# Designing an antibody Fv against a CHCC-type zinc finger protein

The target is a zinc finger CHCC-type domain-containing protein from Hyphomicrobiales.

Target sequence: MAQAELLKFSNDEGLAEIFIPVREFVCTGASAPFDHPHVFLDMGSETEIVCPYCSTRYRFRAPD

Starting Fv, numbered sequentially along each chain: VH: EVQLVQSGAEVKKPGSSVKVSCKASGYFFDGNDMHWVRQAPGQGLEWIGEIDTDDGNTKYNQKFKDRATLTVDKSTSTAYMELSSLRSEDTAVYYCARFKYIGHGGVLHVWGQGTLVTVSS VL: DIQMTQSPSSVSASVGDRVTITCKASQSISDLLAWYQQKPGKSPKLLIYKASTLQSGVPSRFSDSGSGTDFTLTISSLQPEDFATYFCQQDFSTLFTFGGGTKVEIK

Here is the predicted structure of the unmutated complex.
Amino acid sequence: MAQAELLKFSNDEGLAEIFIPVREFVCTGASAPFDHPHVFLDMGSETEIVCPYCSTRYRFRAPD
Amino acid sequence: EVQLVQSGAEVKKPGSSVKVSCKASGYFFDGNDMHWVRQAPGQGLEWIGEIDTDDGNTKYNQKFKDRATLTVDKSTSTAYMELSSLRSEDTAVYYCARFKYIGHGGVLHVWGQGTLVTVSS
Amino acid sequence: DIQMTQSPSSVSASVGDRVTITCKASQSISDLLAWYQQKPGKSPKLLIYKASTLQSGVPSRFSDSGSGTDFTLTISSLQPEDFATYFCQQDFSTLFTFGGGTKVEIK
């Protein structure tokens, strides 16, 4: 078995919400060195999740 | 897919130490906290502490603060719990469990299979 | 520390019965409560995380209600595979605490 790396996202622009093509991912908050502790987030059966550190709302959108 | 595999059962003498390993596979090891919980025979669950697998910061239940040490080895995706000055009341199954933010909250989503530590003279 | 008081400690019930388990927190934990099922010889398994959301693969006969300090797990029609011990756990504080557990026995 292989350990797949999760995609990482940041919100350097300070957007209220970001659309991403995955439901499981890592939020860094911002690019280094201004990042918060990296946190694994899972939308579960929902189509969005809010990061507990930076309050960014991530919404799922399937890739074209 | 996500699995936590713990080291095997141990039999220890009072006053000694034990170190239980918990190897993660199936997804990114860094990011979320690893928690350690124990369950004495016939008893409920008792939280020992947590370690942030990204920066190594720890928090402990005050009951265990002086005897427990949580560490991680990121290169092997393995967390460790060491408990010193063992007593017979430390006989329990020790679990590692992975914290995960899901939906609105957080949960101990994936648990290791447990490691029985028996402390007897 | 936030104390979690779970009741009853055990219950005997028949297949098809409605079973209700309560969990009380010593202070408000908002909706940050999870329920776990533990079968004999196995590690705990997540059932419900609070926003009243069932974990994937959990039967719809399981439900949770409550917020603040008082929470209830309900099994609407008990099945033979539901024989287990159930624990609540709060994650409002970073110092996690568990309820004492409720053993559900099938008559």

Every structure and binding outcome here is computed, not measured.

## Mutant 1

Q: What do VH Tyr27→Phe, Asn32→Leu and Lys100→Arg do to the starting design?

A: Predicted affinity decreases sharply. Originally, VH Tyr27's backbone hydrogen-bonds to target Gln3, VH Asn32 bonds to target Phe40's backbone, and VH Lys100 forms a salt bridge with target Asp42. The mutant cannot be placed reliably, and no single swap can be blamed. The start remains the incumbent, the best design so far.

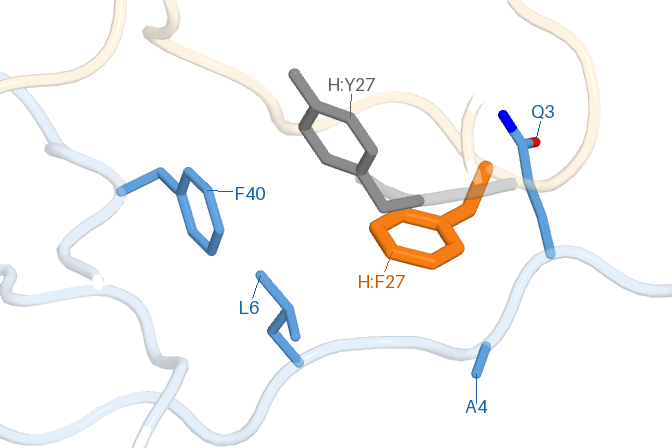
VH Tyr27→Phe is overlaid on the earlier pose near target Gln3 and Phe40, with the old side chain gray, the new orange and the target blue. Throughout, dashed lines are the polar contacts of just the one model drawn; the text goes by what most predictions agree on, which may be fewer bonds.

## Mutant 2

Q: How does VH Gly103→Met, in CDR-H3, fare?

A: It is predicted to weaken binding greatly. The glycine makes a backbone-to-backbone hydrogen bond with target Asp42, while methionine yields no dependable pose. A side chain may obstruct that close approach.

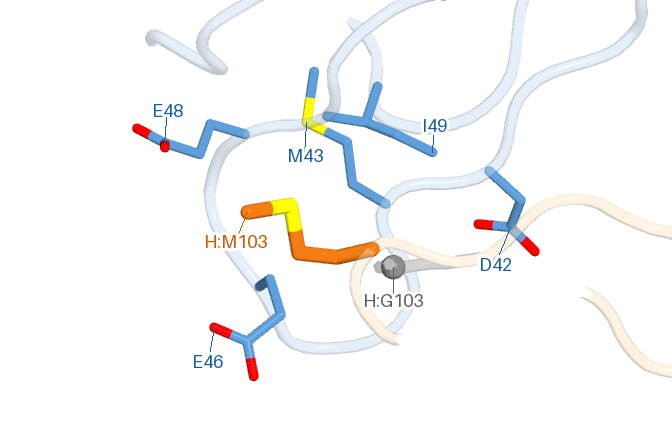
VH Gly103→Met appears beside target Asp42, Met43 and Glu46.

## Mutant 3

Q: What follows from VH Asp30→Glu, Asp33→Pro and Asp52→Arg?

A: The modelled interaction gets stronger, making this the incumbent. None of the aspartates had a steady contact. In a shifted pose, VH Glu30's backbone bonds to target Tyr53, VH Arg52 grazes it, and VH Pro33 has no lasting partner.

VH Gly31 and Asp54 also gain contact with that tyrosine. VH Phe28 trades target Leu6 for His38, and VH Asn32 stops packing against target Phe40. The benefit may come from the repositioning as a whole.

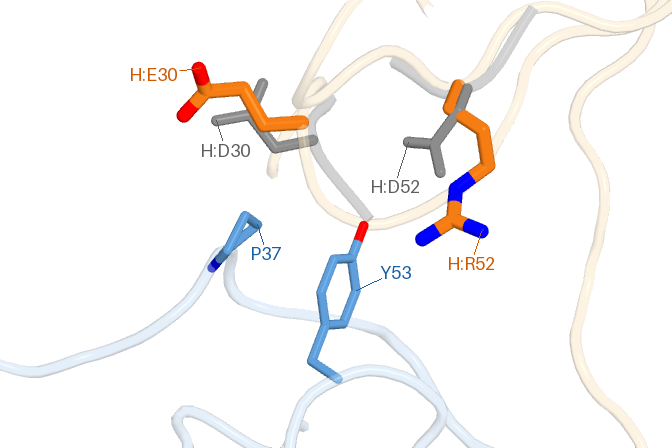
VH Asp30→Glu and Asp52→Arg appear near target Pro37 and Tyr53, with the old binder overlaid on the new pose.

## Mutant 4

Q: What happens with VH Gly103→Phe?

A: Predicted affinity decreases. The ring lies against target Glu46 and Glu48, but the backbone bond to target Asp42 disappears. Hydrogen bonds gained elsewhere, including one from VL Tyr49 to that aspartate, apparently do not compensate.

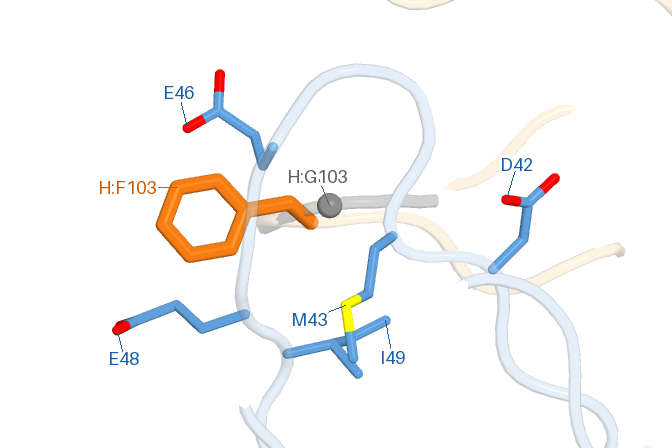
VH Gly103→Phe is shown with target Asp42, Glu46 and Glu48.

## Mutant 5

Q: How do VH Phe28→Met and Gly103→Glu compare with the incumbent?

A: The pair is expected to hurt. VH Met28 keeps the contact with target His38 but loses target Lys8. VH Glu103 gives up the bond to target Asp42 and rests against target Glu46, where nearby target Glu48 probably repels it.

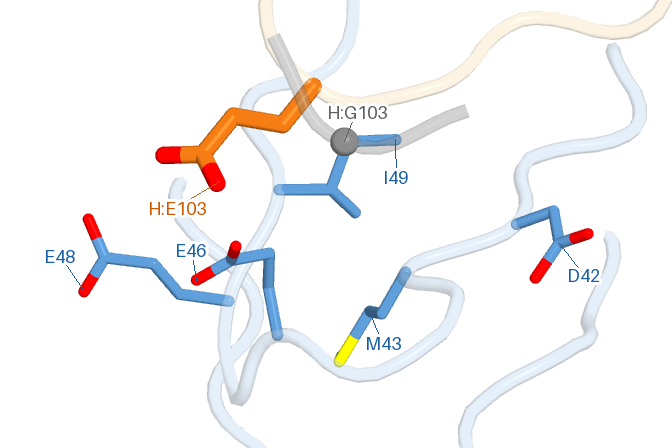
VH Gly103→Glu is drawn among target Asp42, Glu46 and Glu48.

## Mutant 6

Q: What about VH Lys100→Met with Ile102→Lys?

A: By the model, this mutant is much less likely to bind. Both original residues lie against target Asp42, and VH Lys100 also covers target Phe40. The new arrangement is uncertain, but methionine cannot form the salt bridge, and a lysine two positions along seems not to rescue it.

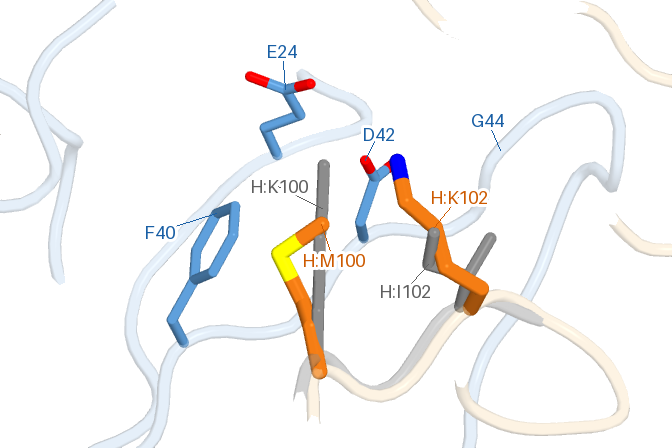
VH Lys100→Met and Ile102→Lys are overlaid on the earlier pose near target Phe40, Asp42 and Gly44.

## Mutant 7

Q: What does VH Asn32→Ser do in CDR-H1?

A: Predicted affinity increases, and serine is carried forward. Asparagine bonded to target Phe40's backbone, whereas serine only brushes that residue. VH Gly31 now pairs with that backbone instead, suggesting that the smaller side chain lets the loop settle closer.

VH Phe28 gains target Val26, and VH Arg52 hydrogen-bonds to target Tyr53, replacing the bonds from VH Glu30 and Gly31.

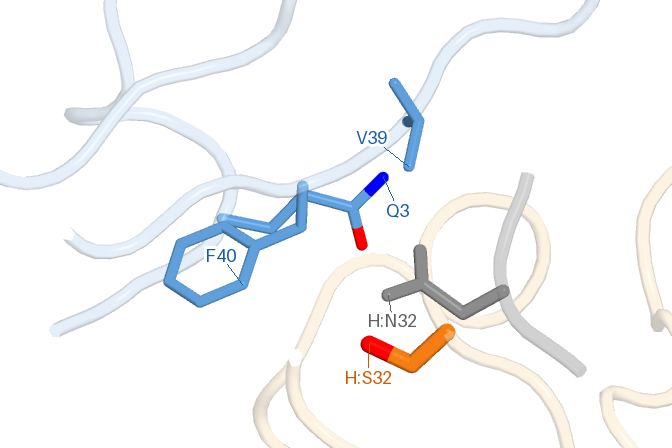
VH Asn32→Ser appears with target Val39 and Phe40.

## Mutant 8

Q: Where do VH Ser32→Met and Arg52→Leu lead?

A: The modelled interaction gets much weaker. Methionine packs against target Phe40 and leucine against target Pro37, but VH Arg52's bond to target Tyr53 goes, as does VH Arg98's contact with target Phe40. The new hydrophobic contacts seem a poor exchange.

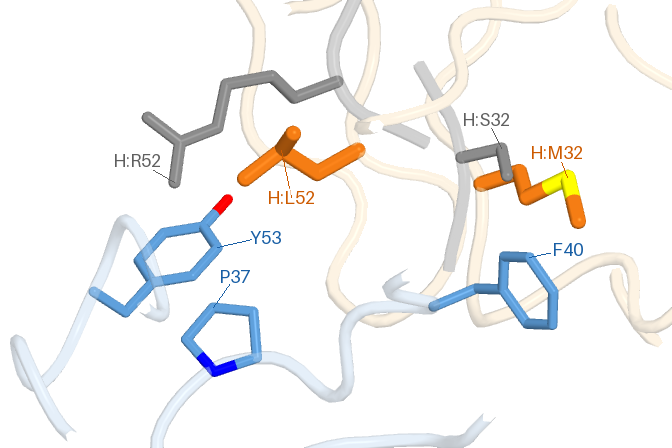
VH Ser32→Met and Arg52→Leu are shown with target Pro37, Phe40 and Tyr53.

## Mutant 9

Q: What comes of VH Tyr27→Pro, Tyr101→Phe and His104→Ala?

A: They are expected to hurt badly. In the incumbent, VH Tyr27 has no stable contact, VH Tyr101 sits on target Val39, Leu41 and Pro52, and VH His104 hydrogen-bonds to target Glu46. Alanine lacks histidine's polar ring, but without a trustworthy pose the cause stays open.

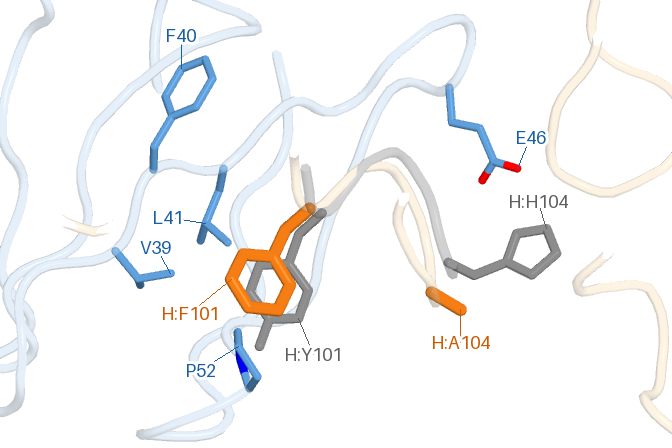
VH Tyr101→Phe and His104→Ala appear near target Val39, Leu41, Glu46 and Pro52.

## Mutant 10

Q: How do VH Glu30→Gln and Arg52→Tyr perform?

A: Predicted affinity decreases steeply. VH Glu30 only skims target His38, while VH Arg52 both packs against and bonds to target Tyr53. Losing arginine is therefore the likelier cause, though the mutant's placement is unresolved.

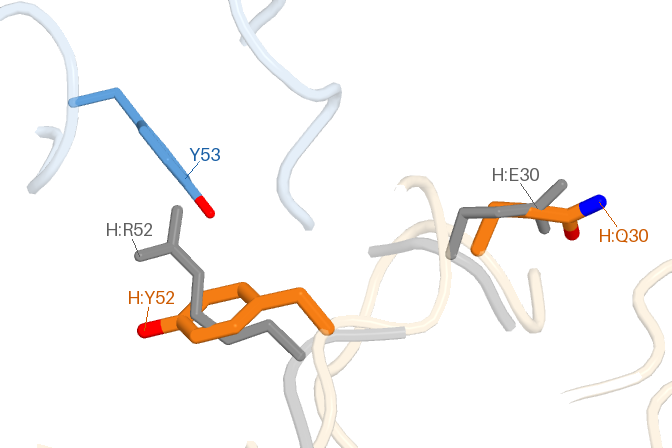
VH Glu30→Gln and Arg52→Tyr are drawn with target Tyr53.

## Mutant 11

Q: What is the effect of VH Phe28→Asn with Glu30→Pro?

A: Binding becomes far less likely, by the model. The ring that covered target Val26 and His38 is gone, and proline may distort CDR-H1. No reliable pose emerges to distinguish these explanations.

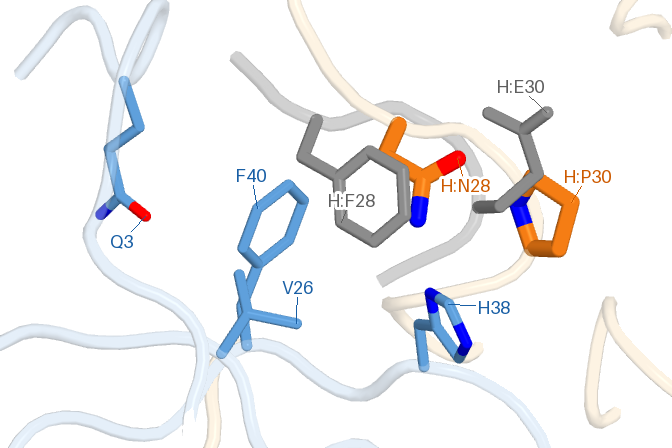
VH Phe28→Asn and Glu30→Pro appear near target Val26 and His38.

## Mutant 12

Q: How does VH Tyr101→Leu fare alone?

A: This swap is predicted to weaken binding severely. Tyrosine spans target Val39, Leu41 and Pro52 while its backbone pairs with target Asp42. Leucine gives no convincing pose, suggesting that hydrophobicity alone is not enough here.

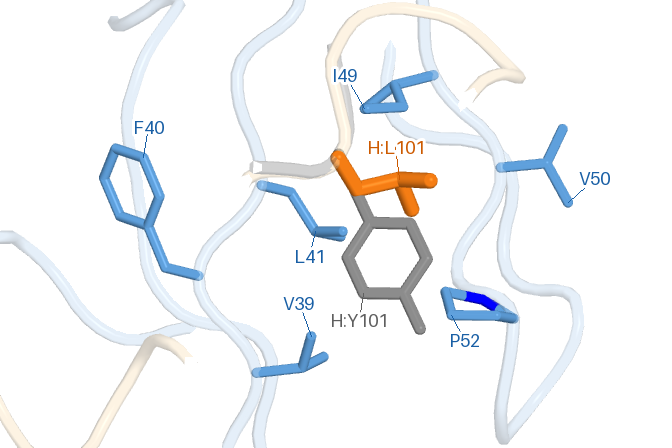
VH Tyr101→Leu is shown beside target Val39, Leu41 and Pro52.

## Mutant 13

Q: What happens when VH Gly31→Leu joins VL Tyr49→Glu and VL Lys50→Arg?

A: The modelled interaction gets far weaker. VH Leu31 loses glycine's backbone bond to target Phe40 and occupies target Val26 and His38, apparently displacing VH Phe28. VL Tyr49's light touch on target Gly44 and Ser45 disappears. So does VL Lys50's salt bridge to target Glu46, although arginine keeps the charge.

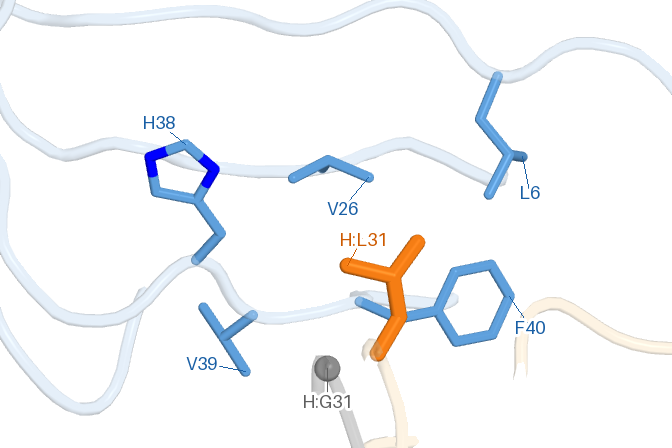
VH Gly31→Leu is drawn with target Val26, His38 and Phe40.

## Mutant 14

Q: What about VH Tyr101→Phe with Gly103→His?

A: A large decrease in predicted affinity follows. Both original residues pair with target Asp42's backbone, and the mutant has no clear pose. Earlier results suggest that losing glycine could suffice, so the value of tyrosine's hydroxyl remains unknown.

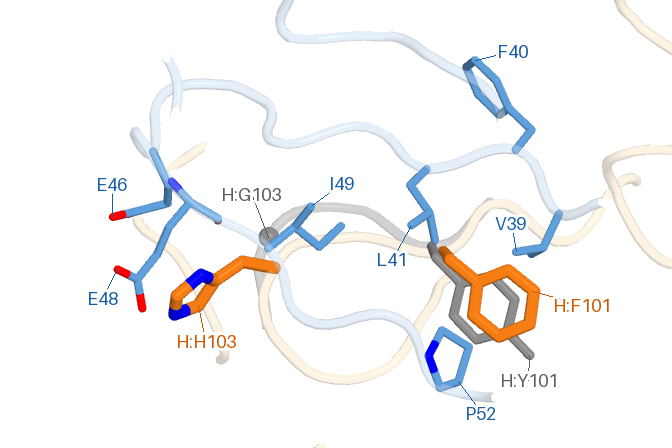
VH Tyr101→Phe and Gly103→His appear among target Val39, Leu41, Glu46 and Glu48.

## Mutant 15

Q: What do VH Ser32→Thr and His104→Gly bring?

A: They are expected to hurt considerably. Threonine adds bulk where serine grazes target Phe40, while glycine replaces the histidine bonded to target Glu46 and may loosen CDR-H3. Either could matter, and the new contacts are uncertain.

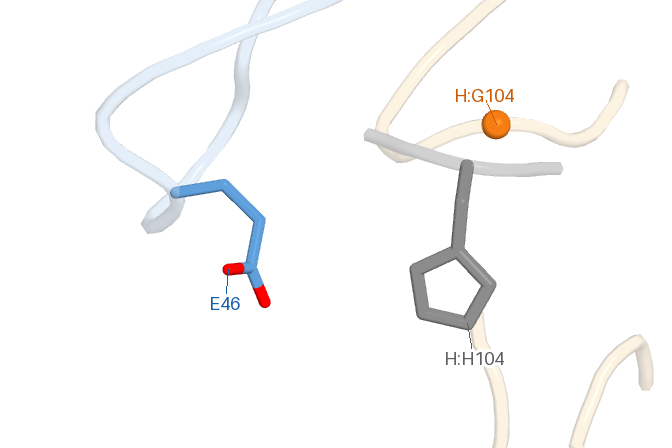
VH His104→Gly is shown with target Glu46.

## Mutant 16

Q: How do VH Phe28→Tyr and Thr53→Pro fare?

A: They are predicted to strengthen binding greatly, and both enter the incumbent. Tyrosine covers target Val26 and His38 as phenylalanine did, and VH position 53 has no steady contact before or after. Neighbouring VH Arg52 gains packing against target Pro37. Proline may steady CDR-H2, but the contacts do not fully explain so large a gain.

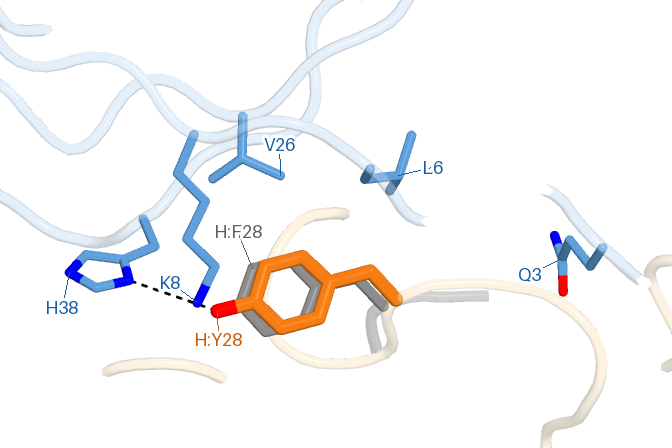
VH Phe28→Tyr appears near target Lys8, Val26 and His38.

## Mutant 17

Q: What does VH Glu30→His change?

A: The design is less likely to bind, by the model, so glutamate stays. Both side chains merely brush target His38, leaving the difference unexplained by contacts.

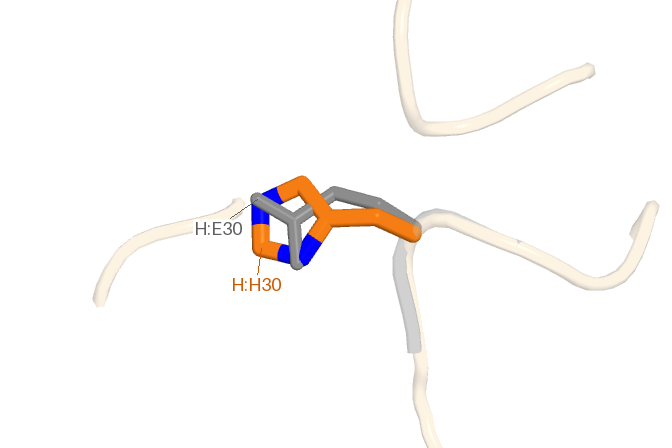
VH Glu30→His is shown with no target residue close enough to draw.

## What the predictions favor

Mutant 16 is the overall best, with predicted affinity far above the start. It carries VH Phe28→Tyr, Asp30→Glu, Asn32→Ser, Asp33→Pro, Asp52→Arg and Thr53→Pro, and its interface is modelled with confidence.

Final Fv: VH: EVQLVQSGAEVKKPGSSVKVSCKASGYYFEGSPMHWVRQAPGQGLEWIGEIRPDDGNTKYNQKFKDRATLTVDKSTSTAYMELSSLRSEDTAVYYCARFKYIGHGGVLHVWGQGTLVTVSS VL: DIQMTQSPSSVSASVGDRVTITCKASQSISDLLAWYQQKPGKSPKLLIYKASTLQSGVPSRFSDSGSGTDFTLTISSLQPEDFATYFCQQDFSTLFTFGGGTKVEIK

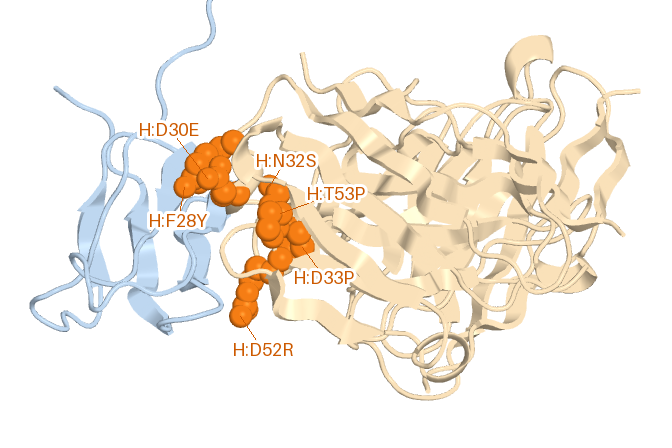
The final complex shows the target in pale blue, the binder in pale orange and the changed side chains as orange spheres.

In CDR-H3, the predictions favor backbone pairing with target Asp42 through VH Tyr101 and Gly103, with a ring at the first position and no side chain at the second. VH Lys100 supplies the complementary charge, VH Ile102 adds packing, and VH His104 bonds to target Glu46.

In CDR-H1, they favor an aromatic at VH 28 over target Val26 and His38, glycine at VH 31 against target Phe40's backbone, and a small serine at VH 32. In CDR-H2, they favor VH Arg52 reaching target Pro37 and Tyr53, with VH Asp54 and Asp55 also against that proline. VH Pro33 and Pro53 accompany gains, but like the choices at VH 28 and 52, they are never tested alone.

The predictions argue most directly against adding a side chain at VH 103, leucine at VH 101 and histidine at VH 30. Combined swaps also caution against bulk at VH 31 or 32 and against replacing VH Arg52, Lys100 or His104. Extra packing bought by losing a backbone-to-backbone hydrogen bond is expected to hurt.